User: I have an antibody Fv against the chaperone NapD. How does the starting design sit?

Target: MSLNEVHISSLIVHCAPEHLATIKSQIEEIDNAEIYGESPEGKIVVVMETENQGFITDNIEVINNLPNVLSTVLVYHQIETELDENESQNKNTGTQHSQTEGEV

Starting design: VH: QVQLKESGPGLVQPSQTLSLTCTVSGFSLTSSDVNWVRQATGRGLEWMGGVLSRGIISYNSALKSRLTITRDTSKSQVFLKMHSLQSEDTATYYCARIEKSLSGTVLDFDAWGQGTTVTVSS VL: DIQMTQSPASLSASLGETVTIECRASEDIDDFLAWYQQKPGKSPQLLIYNADTLHTGVPSRFSGSGSGTQYSLKINSLQSEDVASYFCQHGIPPITTFGGGTKLELK

Predicted structure:
Amino acid sequence: MSLNEVHISSLIVHCAPEHLATIKSQIEEIDNAEIYGESPEGKIVVVMETENQGFITDNIEVINNLPNVLSTVLVYHQIETELDENESQNKNTGTQHSQTEGEV
Amino acid sequence: QVQLKESGPGLVQPSQTLSLTCTVSGFSLTSSDVNWVRQATGRGLEWMGGVLSRGIISYNSALKSRLTITRDTSKSQVFLKMHSLQSEDTATYYCARIEKSLSGTVLDFDAWGQGTTVTVSS
Amino acid sequence: DIQMTQSPASLSASLGETVTIECRASEDIDDFLAWYQQKPGKSPQLLIYNADTLHTGVPSRFSGSGSGTQYSLKINSLQSEDVASYFCQHGIPPITTFGGGTKLELK
């Protein structure tokens, strides 16, 4: 109602080690994605913060089509609620709860 | 020079609200994630939730209905508020950092506060 | 949901012995696993990350291994300062999960 929903997803991108730097640079151009970690064996952990599932699918398609990406695997997805400053200042009395799609 | 310090009341009544503060120094809350972890005496570690560096909050689903985590990046502080306390919430509460620059690590807590003990007496 | 199962829950060993602690994930966690040491009365400290990489300042008698769903922490030549609880942990944003812990005592 007055809450903004955020879809938080984690994607593991696999590539050969020699392509890590280039692929990271290309992923960093995606507005709603952030690189959270990597391995020297060629794994990149990407966190995406999107308005809905459609943007998740679009980003996976873009990343999966980058040159030298071997695979992409979506490992986590959940929905959280984030109040902006204006809505926090205007809230009535109720407590707002974010939605969660299973953890642990 | 990285430091985290938890502060707040040590004793709280059942059904009341816990408010804790984590004050950090030696790093920016915009570059590192800070999470809350608790531990009942003689028990294991339970992740409660955390602030991602972009300000997104994630919660343990078991606690989500009564837990609020916020931050003030200008004061280098992260806050925890938990409603409807019960005796099983008696624990040591830690805040801990994830430094995203660690190669090959994700949500690995490389710096911890000393912890603050909270007792919920009936 | 990923569950982390740690074994044994406790163990006793003598100085100089080699001990091994096991951690099993309910699904493949792709080596995103860390180990923590918590000495009595202290905060946990990162010991190993990425399954087998020692954190800065950790003695080389500690080692990690494993892949997929099965991981191990090994302590060679046990020292008295190794008396602690040990926890495995898996975490990829937005979630993290700890194992139940292993309490290590001197015999």

Advisor: It lies across NapD's strands. Numbering runs sequentially along each chain; binder residues carry HC (heavy) or LC (light), and unmarked residues are NapD's. HC Asp33, HC Lys100 and LC Pro93 gather around Tyr36, HC Arg54 pairs with Glu34 and Glu49, and LC CDR3 covers Val75 and Tyr76. All structures and outcomes here are predictions, with no binding measured. The best design so far is the reference for each variant.

User: HC R54Q, S58T and S103F: good idea or bad? HC Arg54 has two salt bridges; both serines only graze NapD.

Advisor: Bad; predicted binding drops. HC Gln54 hydrogen-bonds to Glu34, and the other two add no steady contact. Losing the charge pairs may be the cost.

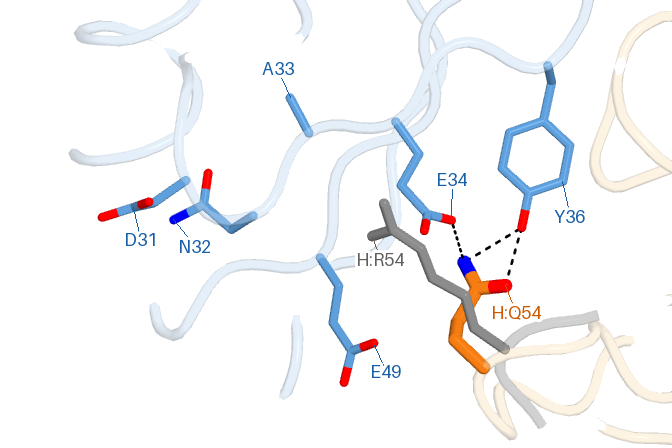
HC R54Q near Glu34 and Glu49, with the old side chain gray, the new orange and the target blue. Throughout, dashed lines are the polar contacts of just the one model drawn; the discussion ignores those that don't recur across predictions.

User: Are HC I56H and L107Y bad news? HC Ile56 packs against Val6, Ile8 and Glu49; HC Leu107 has no steady partner.

Advisor: No, good news for predicted binding, and this becomes the reference. HC His56 meets Ile8 and Glu80, while HC Tyr107 reaches Tyr36, plausibly adding useful aromatic packing.

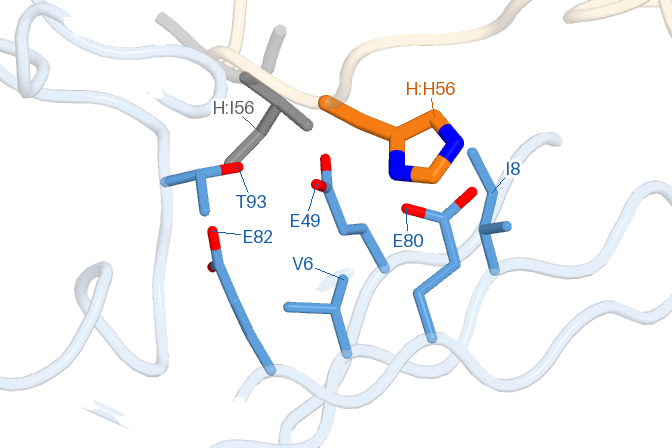
HC I56H near Val6, Ile8, Glu49 and Glu80.

User: Does HC R54L with LC D30I and P94I improve binding? The originals pair with Glu34, pair with Lys43, and pack against Ile8 and Tyr76, respectively.

Advisor: No, modelled binding worsens. Both isoleucines add packing, but two salt bridges go and HC Asp33 leaves Tyr36. Greasy contacts apparently don't repay the polar losses.

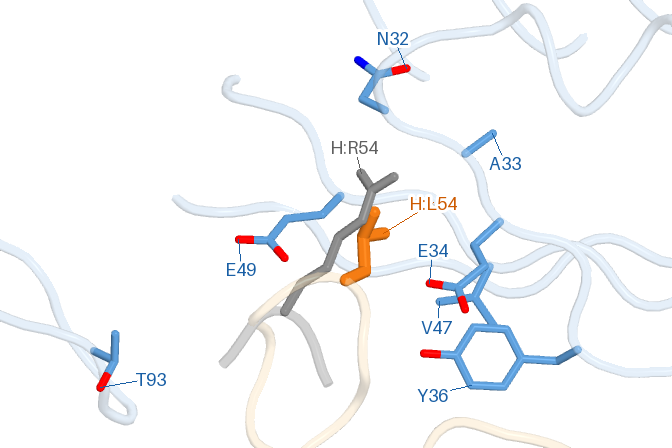
HC R54L near Glu34 and Glu49.

User: HC D33A and R54K, good or bad? HC Asp33 hydrogen-bonds to Tyr36, and HC Arg54 pairs with Glu34.

Advisor: Bad; expected affinity falls. The alanine loses Tyr36, and the lysine merely brushes Glu34 and Glu49, so positive charge alone may not preserve the pairing.

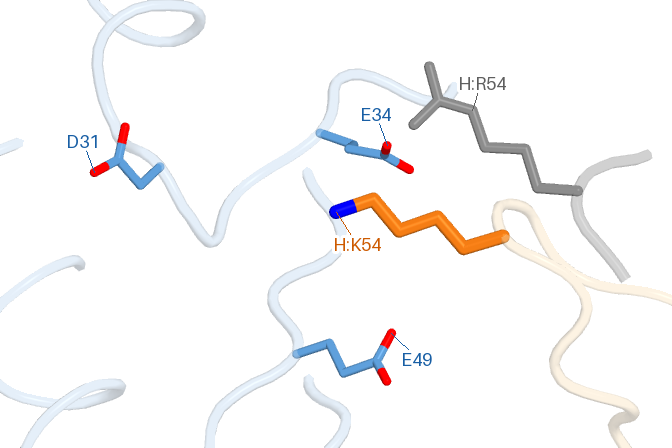
HC R54K near Glu34 and Glu49, with the old binder laid onto the new pose.

User: Are HC I57V, K100R and Y107L bad news? HC Ile57 touches Gly102, HC Lys100 holds Glu34 and Tyr36, and HC Tyr107 lies against Tyr36.

Advisor: Yes, predicted binding weakens. The valine only skims Glu80, though the arginine keeps the salt bridge and the leucine still reaches Tyr36. The pose shifts and breaks HC Asp33's hydrogen bond, a possible cause.

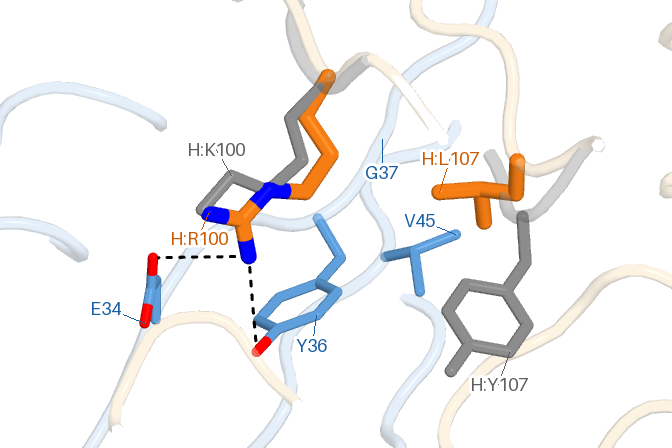
HC K100R and Y107L near Glu34, Tyr36 and Val45, with the old binder laid onto the new pose.

User: Do HC G55K and V106L improve binding? HC Gly55 hardly touches NapD; HC Val106 sits on Gly37 and Val45.

Advisor: No, computed binding declines. The lysine finds no firm partner, and the leucine moves onto Tyr36, perhaps displacing HC Asp33, which loses its hold there.

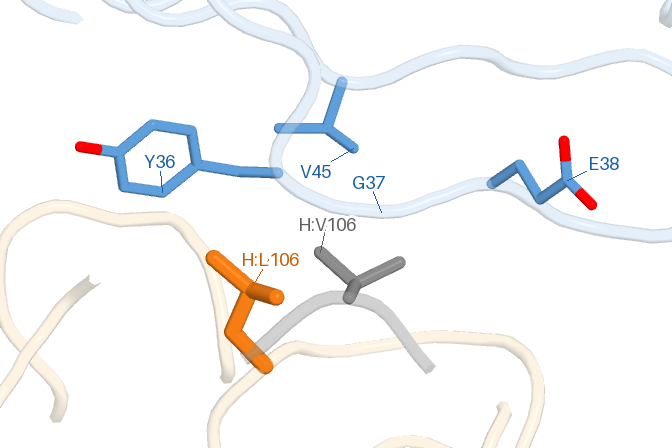
HC V106L near Tyr36, Gly37 and Val45.

User: HC D33A, G55S and K100L: good or bad? HC Asp33 and Lys100 both hold Tyr36, the lysine also pairs with Glu34, and HC Gly55 is peripheral.

Advisor: Bad; predicted binding falls sharply. No replacement makes a firm contact, and HC Arg54 also loses Glu34. Dismantling this polar cluster probably explains the size of the drop.

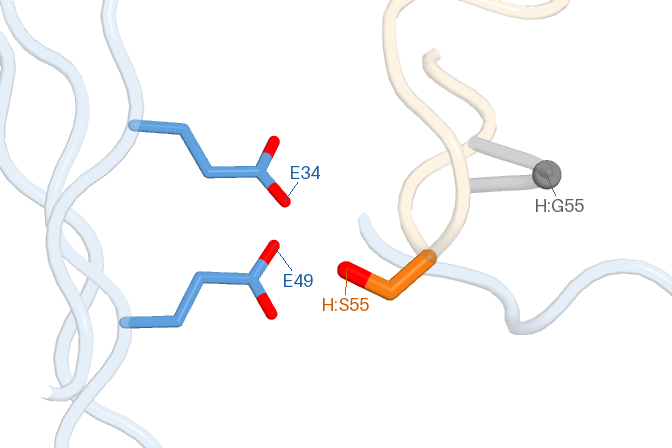
HC G55S near Glu34 and Glu49, with the old binder laid onto the new pose.

User: Are HC I57T and T105I with LC I92F bad news? HC Ile57 touches Gly102, HC Thr105 grazes Tyr36 and Gly37, and LC Ile92 grazes Ser10 and Val75.

Advisor: No, modelled binding improves, giving a new reference. LC Phe92 spreads across Ser10, Ile12, Val45, Val75 and Tyr76, while the HC replacements make only glancing contact. The ring filling a mostly hydrophobic patch is the likeliest reason, though it isn't tested alone.

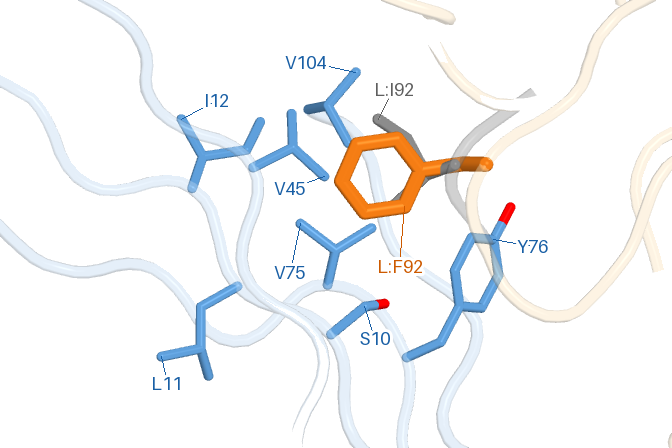
LC I92F among Ser10, Ile12, Val45, Val75 and Tyr76.

User: Do HC V34I and S58T with LC D30N improve binding? HC Val34 has no steady contact, HC Ser58 brushes Gln78, and LC Asp30 pairs with Lys43.

Advisor: Yes, expected affinity rises, and this is now the reference. HC Ile34 stays off the interface, HC Thr58 reaches Ile8, and LC Asn30 hydrogen-bonds to Lys43 while packing against Ile12. A neutral polar partner seems enough for Lys43.

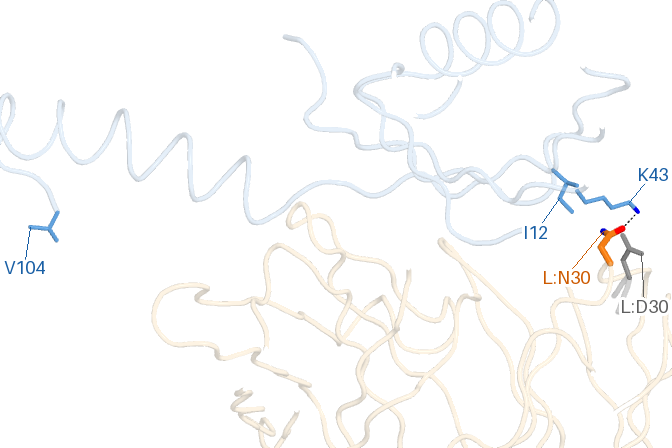
LC D30N near Ile12 and Lys43.

User: HC D33E with LC F32I and P93L, good or bad? HC Asp33 bonds to Tyr36; LC Phe32 covers Glu38, Ser39 and Val45; LC Pro93 packs against Tyr36 and Val47.

Advisor: Bad; predicted binding drops steeply. The glutamate keeps Tyr36, but the isoleucine retains only Val45 and the leucine loses Val47. Both LC rings probably supply a fit that branched chains miss.

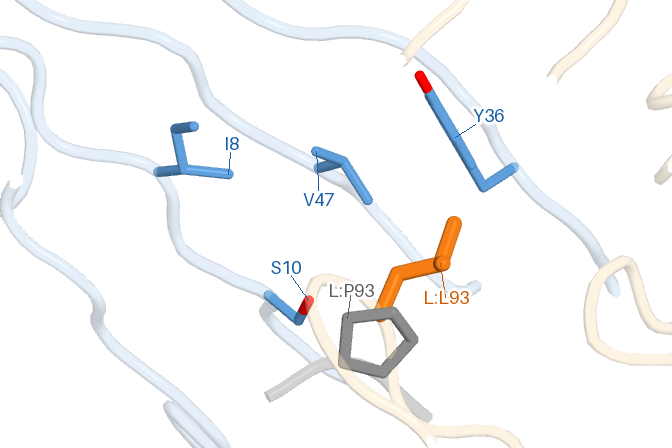
LC P93L near Ser10, Tyr36 and Val47.

User: Are HC L102I and Y107F with LC I95L bad news? HC Leu102's backbone bonds to Lys24, HC Tyr107 meets Tyr36, and LC Ile95 meets Tyr76.

Advisor: Yes, computed binding weakens. LC Leu95 keeps Tyr76, but both HC positions lose contact. The tyrosine's hydroxyl may help seat its ring.

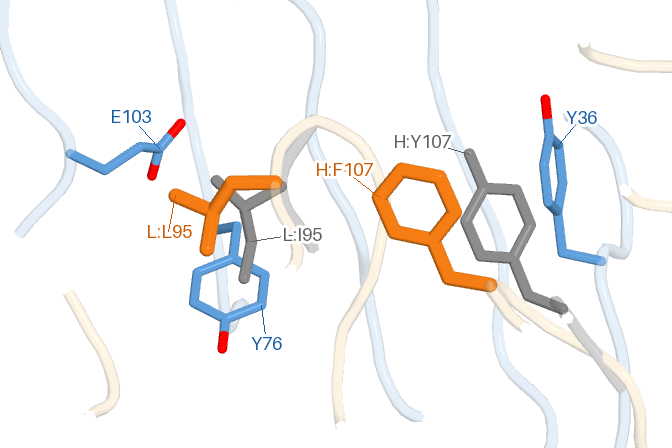
LC I95L and HC Y107F with Tyr76 and Tyr36.

User: Do HC Y59F and I105S with LC P94R improve binding? HC Tyr59's backbone bonds to Gln78, HC Ile105 grazes Tyr36, and LC Pro94 lies against Ile8, Tyr76, His77 and Gln78.

Advisor: No, modelled binding is far worse. The arginine gains a salt bridge to Glu49 but loses His77 and Gln78; the phenylalanine lets go, and the serine stays marginal. Proline's rigidity may matter more than an extra charge pair.

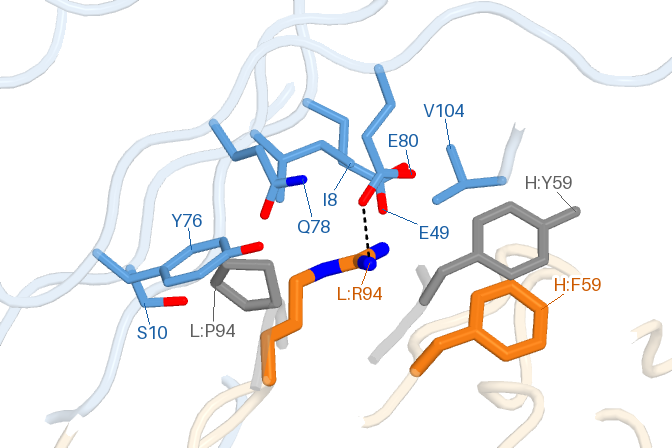
LC P94R and HC Y59F near Ile8, Glu49, Tyr76 and Gln78.

User: HC K100V with LC F92L and P93V: good or bad? HC Lys100 holds Glu34 and Tyr36, LC Phe92 fills its patch, and LC Pro93 meets Tyr36 and Val47.

Advisor: Bad; expected affinity plunges. HC Val100 loses the polar bonds, LC Leu92 keeps only Val75, and LC Val93 loses Val47. The pose holds, so local losses are the likely cause.

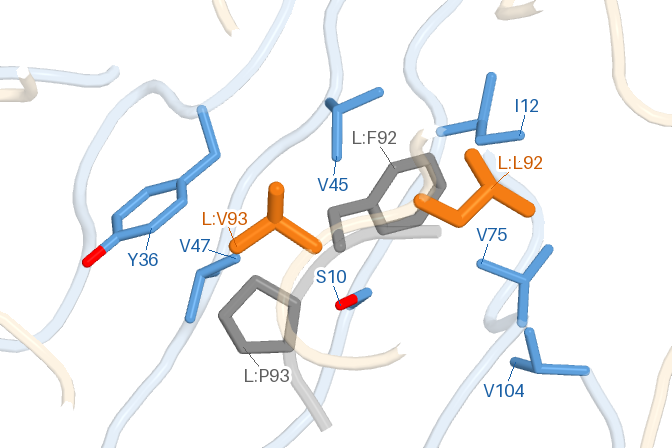
LC F92L and P93V near Tyr36, Val45, Val47 and Val75.

User: Are HC S31D and Y59W bad news? HC Ser31 has no steady partner; HC Tyr59's backbone bonds to Gln78.

Advisor: Neither good nor bad; predicted binding holds, and the reference stays. The aspartate finds no partner. The tryptophan keeps the bond and packs against Gln78, perhaps offset by HC Thr58 leaving Ile8.

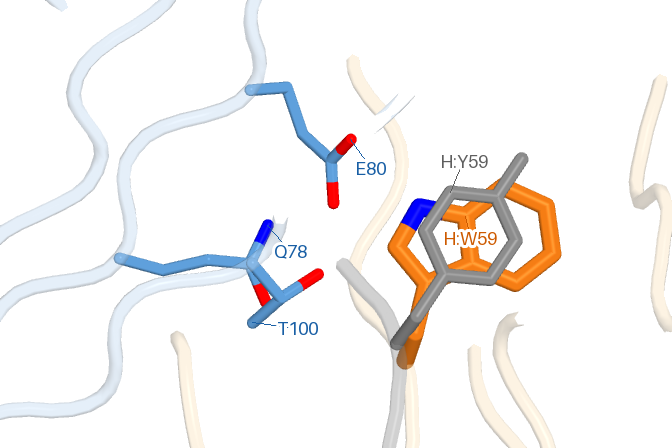
HC Y59W near Gln78 and Glu80.

User: Do HC T58E and Y59R with LC F92Q improve binding? The originals contact Ile8, Gln78 and the Val45–Tyr76 patch, respectively.

Advisor: No, computed binding worsens. The glutamate lands near Glu80, likely repelling it, and the arginine loses Gln78. The glutamine bonds to Val75's backbone but covers less of the patch.

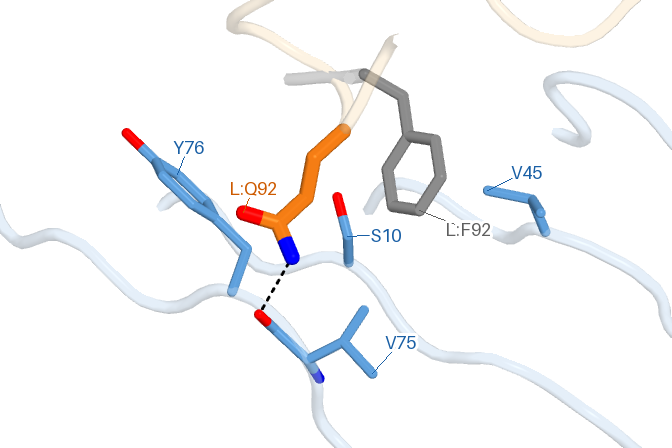
LC F92Q near Ser10, Val45, Val75 and Tyr76.

User: HC Y59W and G104P, good or bad? HC Tyr59 bonds to Gln78; HC Gly104 skims Glu38.

Advisor: Neither; modelled binding is about level, so the reference stands. The tryptophan packs against Gln78, Glu80 and Gln96, and the proline against Glu38. Lost contacts, including the tyrosine's backbone bond, may cancel these gains.

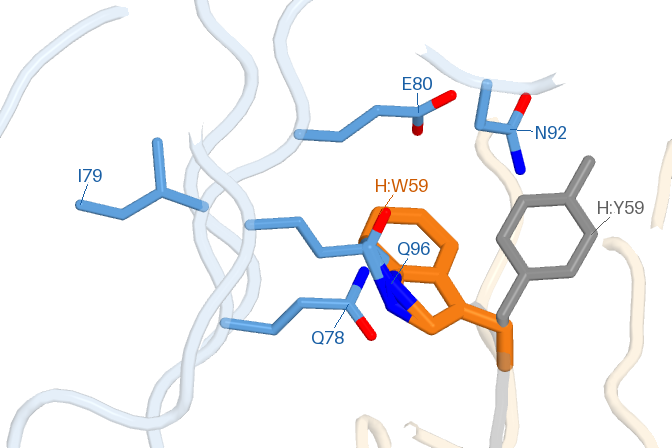
HC Y59W near Gln78, Glu80 and Gln96, with the old binder laid onto the new pose.

User: Are LC F32Y and P93R bad news? LC Phe32 covers Glu38, Ser39 and Val45; LC Pro93 meets Tyr36 and Val47, with a backbone bond to Ser10.

Advisor: Yes, predicted binding is much weaker. The pose is too uncertain for contacts to explain it, though a long, charged arginine plausibly fits the proline's site poorly.

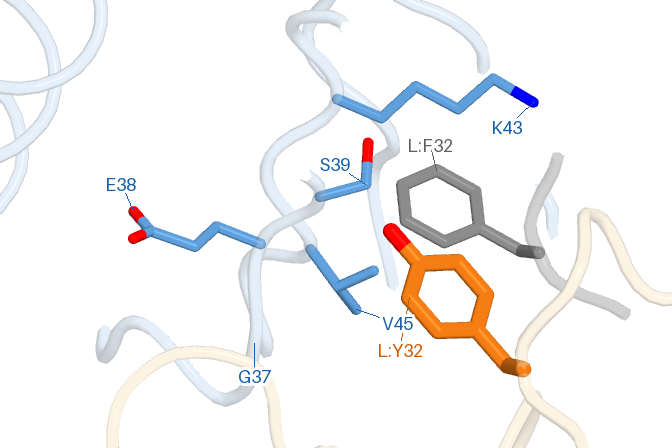
LC F32Y near Glu38, Ser39 and Val45.

User: Which design is best overall, and what does NapD want?

Advisor: The best carries HC V34I, I56H, T57 in place of Ile57, S58T, T105I and L107Y, plus LC D30N and I92F. It is predicted to bind far better than the start, with a confidently modelled interface.

Final design: VH: QVQLKESGPGLVQPSQTLSLTCTVSGFSLTSSDINWVRQATGRGLEWMGGVLSRGHTTYNSALKSRLTITRDTSKSQVFLKMHSLQSEDTATYYCARIEKSLSGIVYDFDAWGQGTTVTVSS VL: DIQMTQSPASLSASLGETVTIECRASEDINDFLAWYQQKPGKSPQLLIYNADTLHTGVPSRFSGSGSGTQYSLKINSLQSEDVASYFCQHGFPPITTFGGGTKLELK

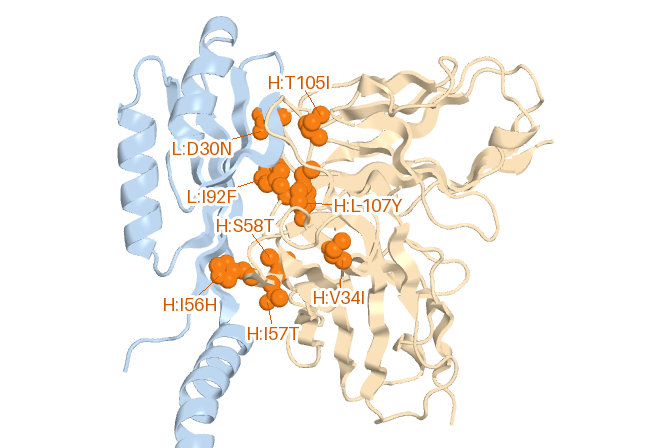
The final complex, with the target pale blue, the binder pale orange and side chains that differ from the start as orange spheres.

Advisor: Mutations always come in groups here, so individual credit is inferred. Around Tyr36 and Glu34, the predictions favor a short acid at HC 33, lysine at HC 100 and tyrosine at HC 107, with HC Arg54 nearby at Glu49. They favor phenylalanines at LC 32 and 92 over Val45 and its neighbors, and prolines at LC 93 and 94 against the strands. Histidine at HC 56, threonine at HC 58 and asparagine at LC 30 suit Glu49, Ile8 and Lys43, respectively, while HC 59 tolerates tryptophan. They argue against trading polar anchors for hydrophobic side chains, shrinking the LC aromatics, replacing those prolines or placing an acid beside Glu80.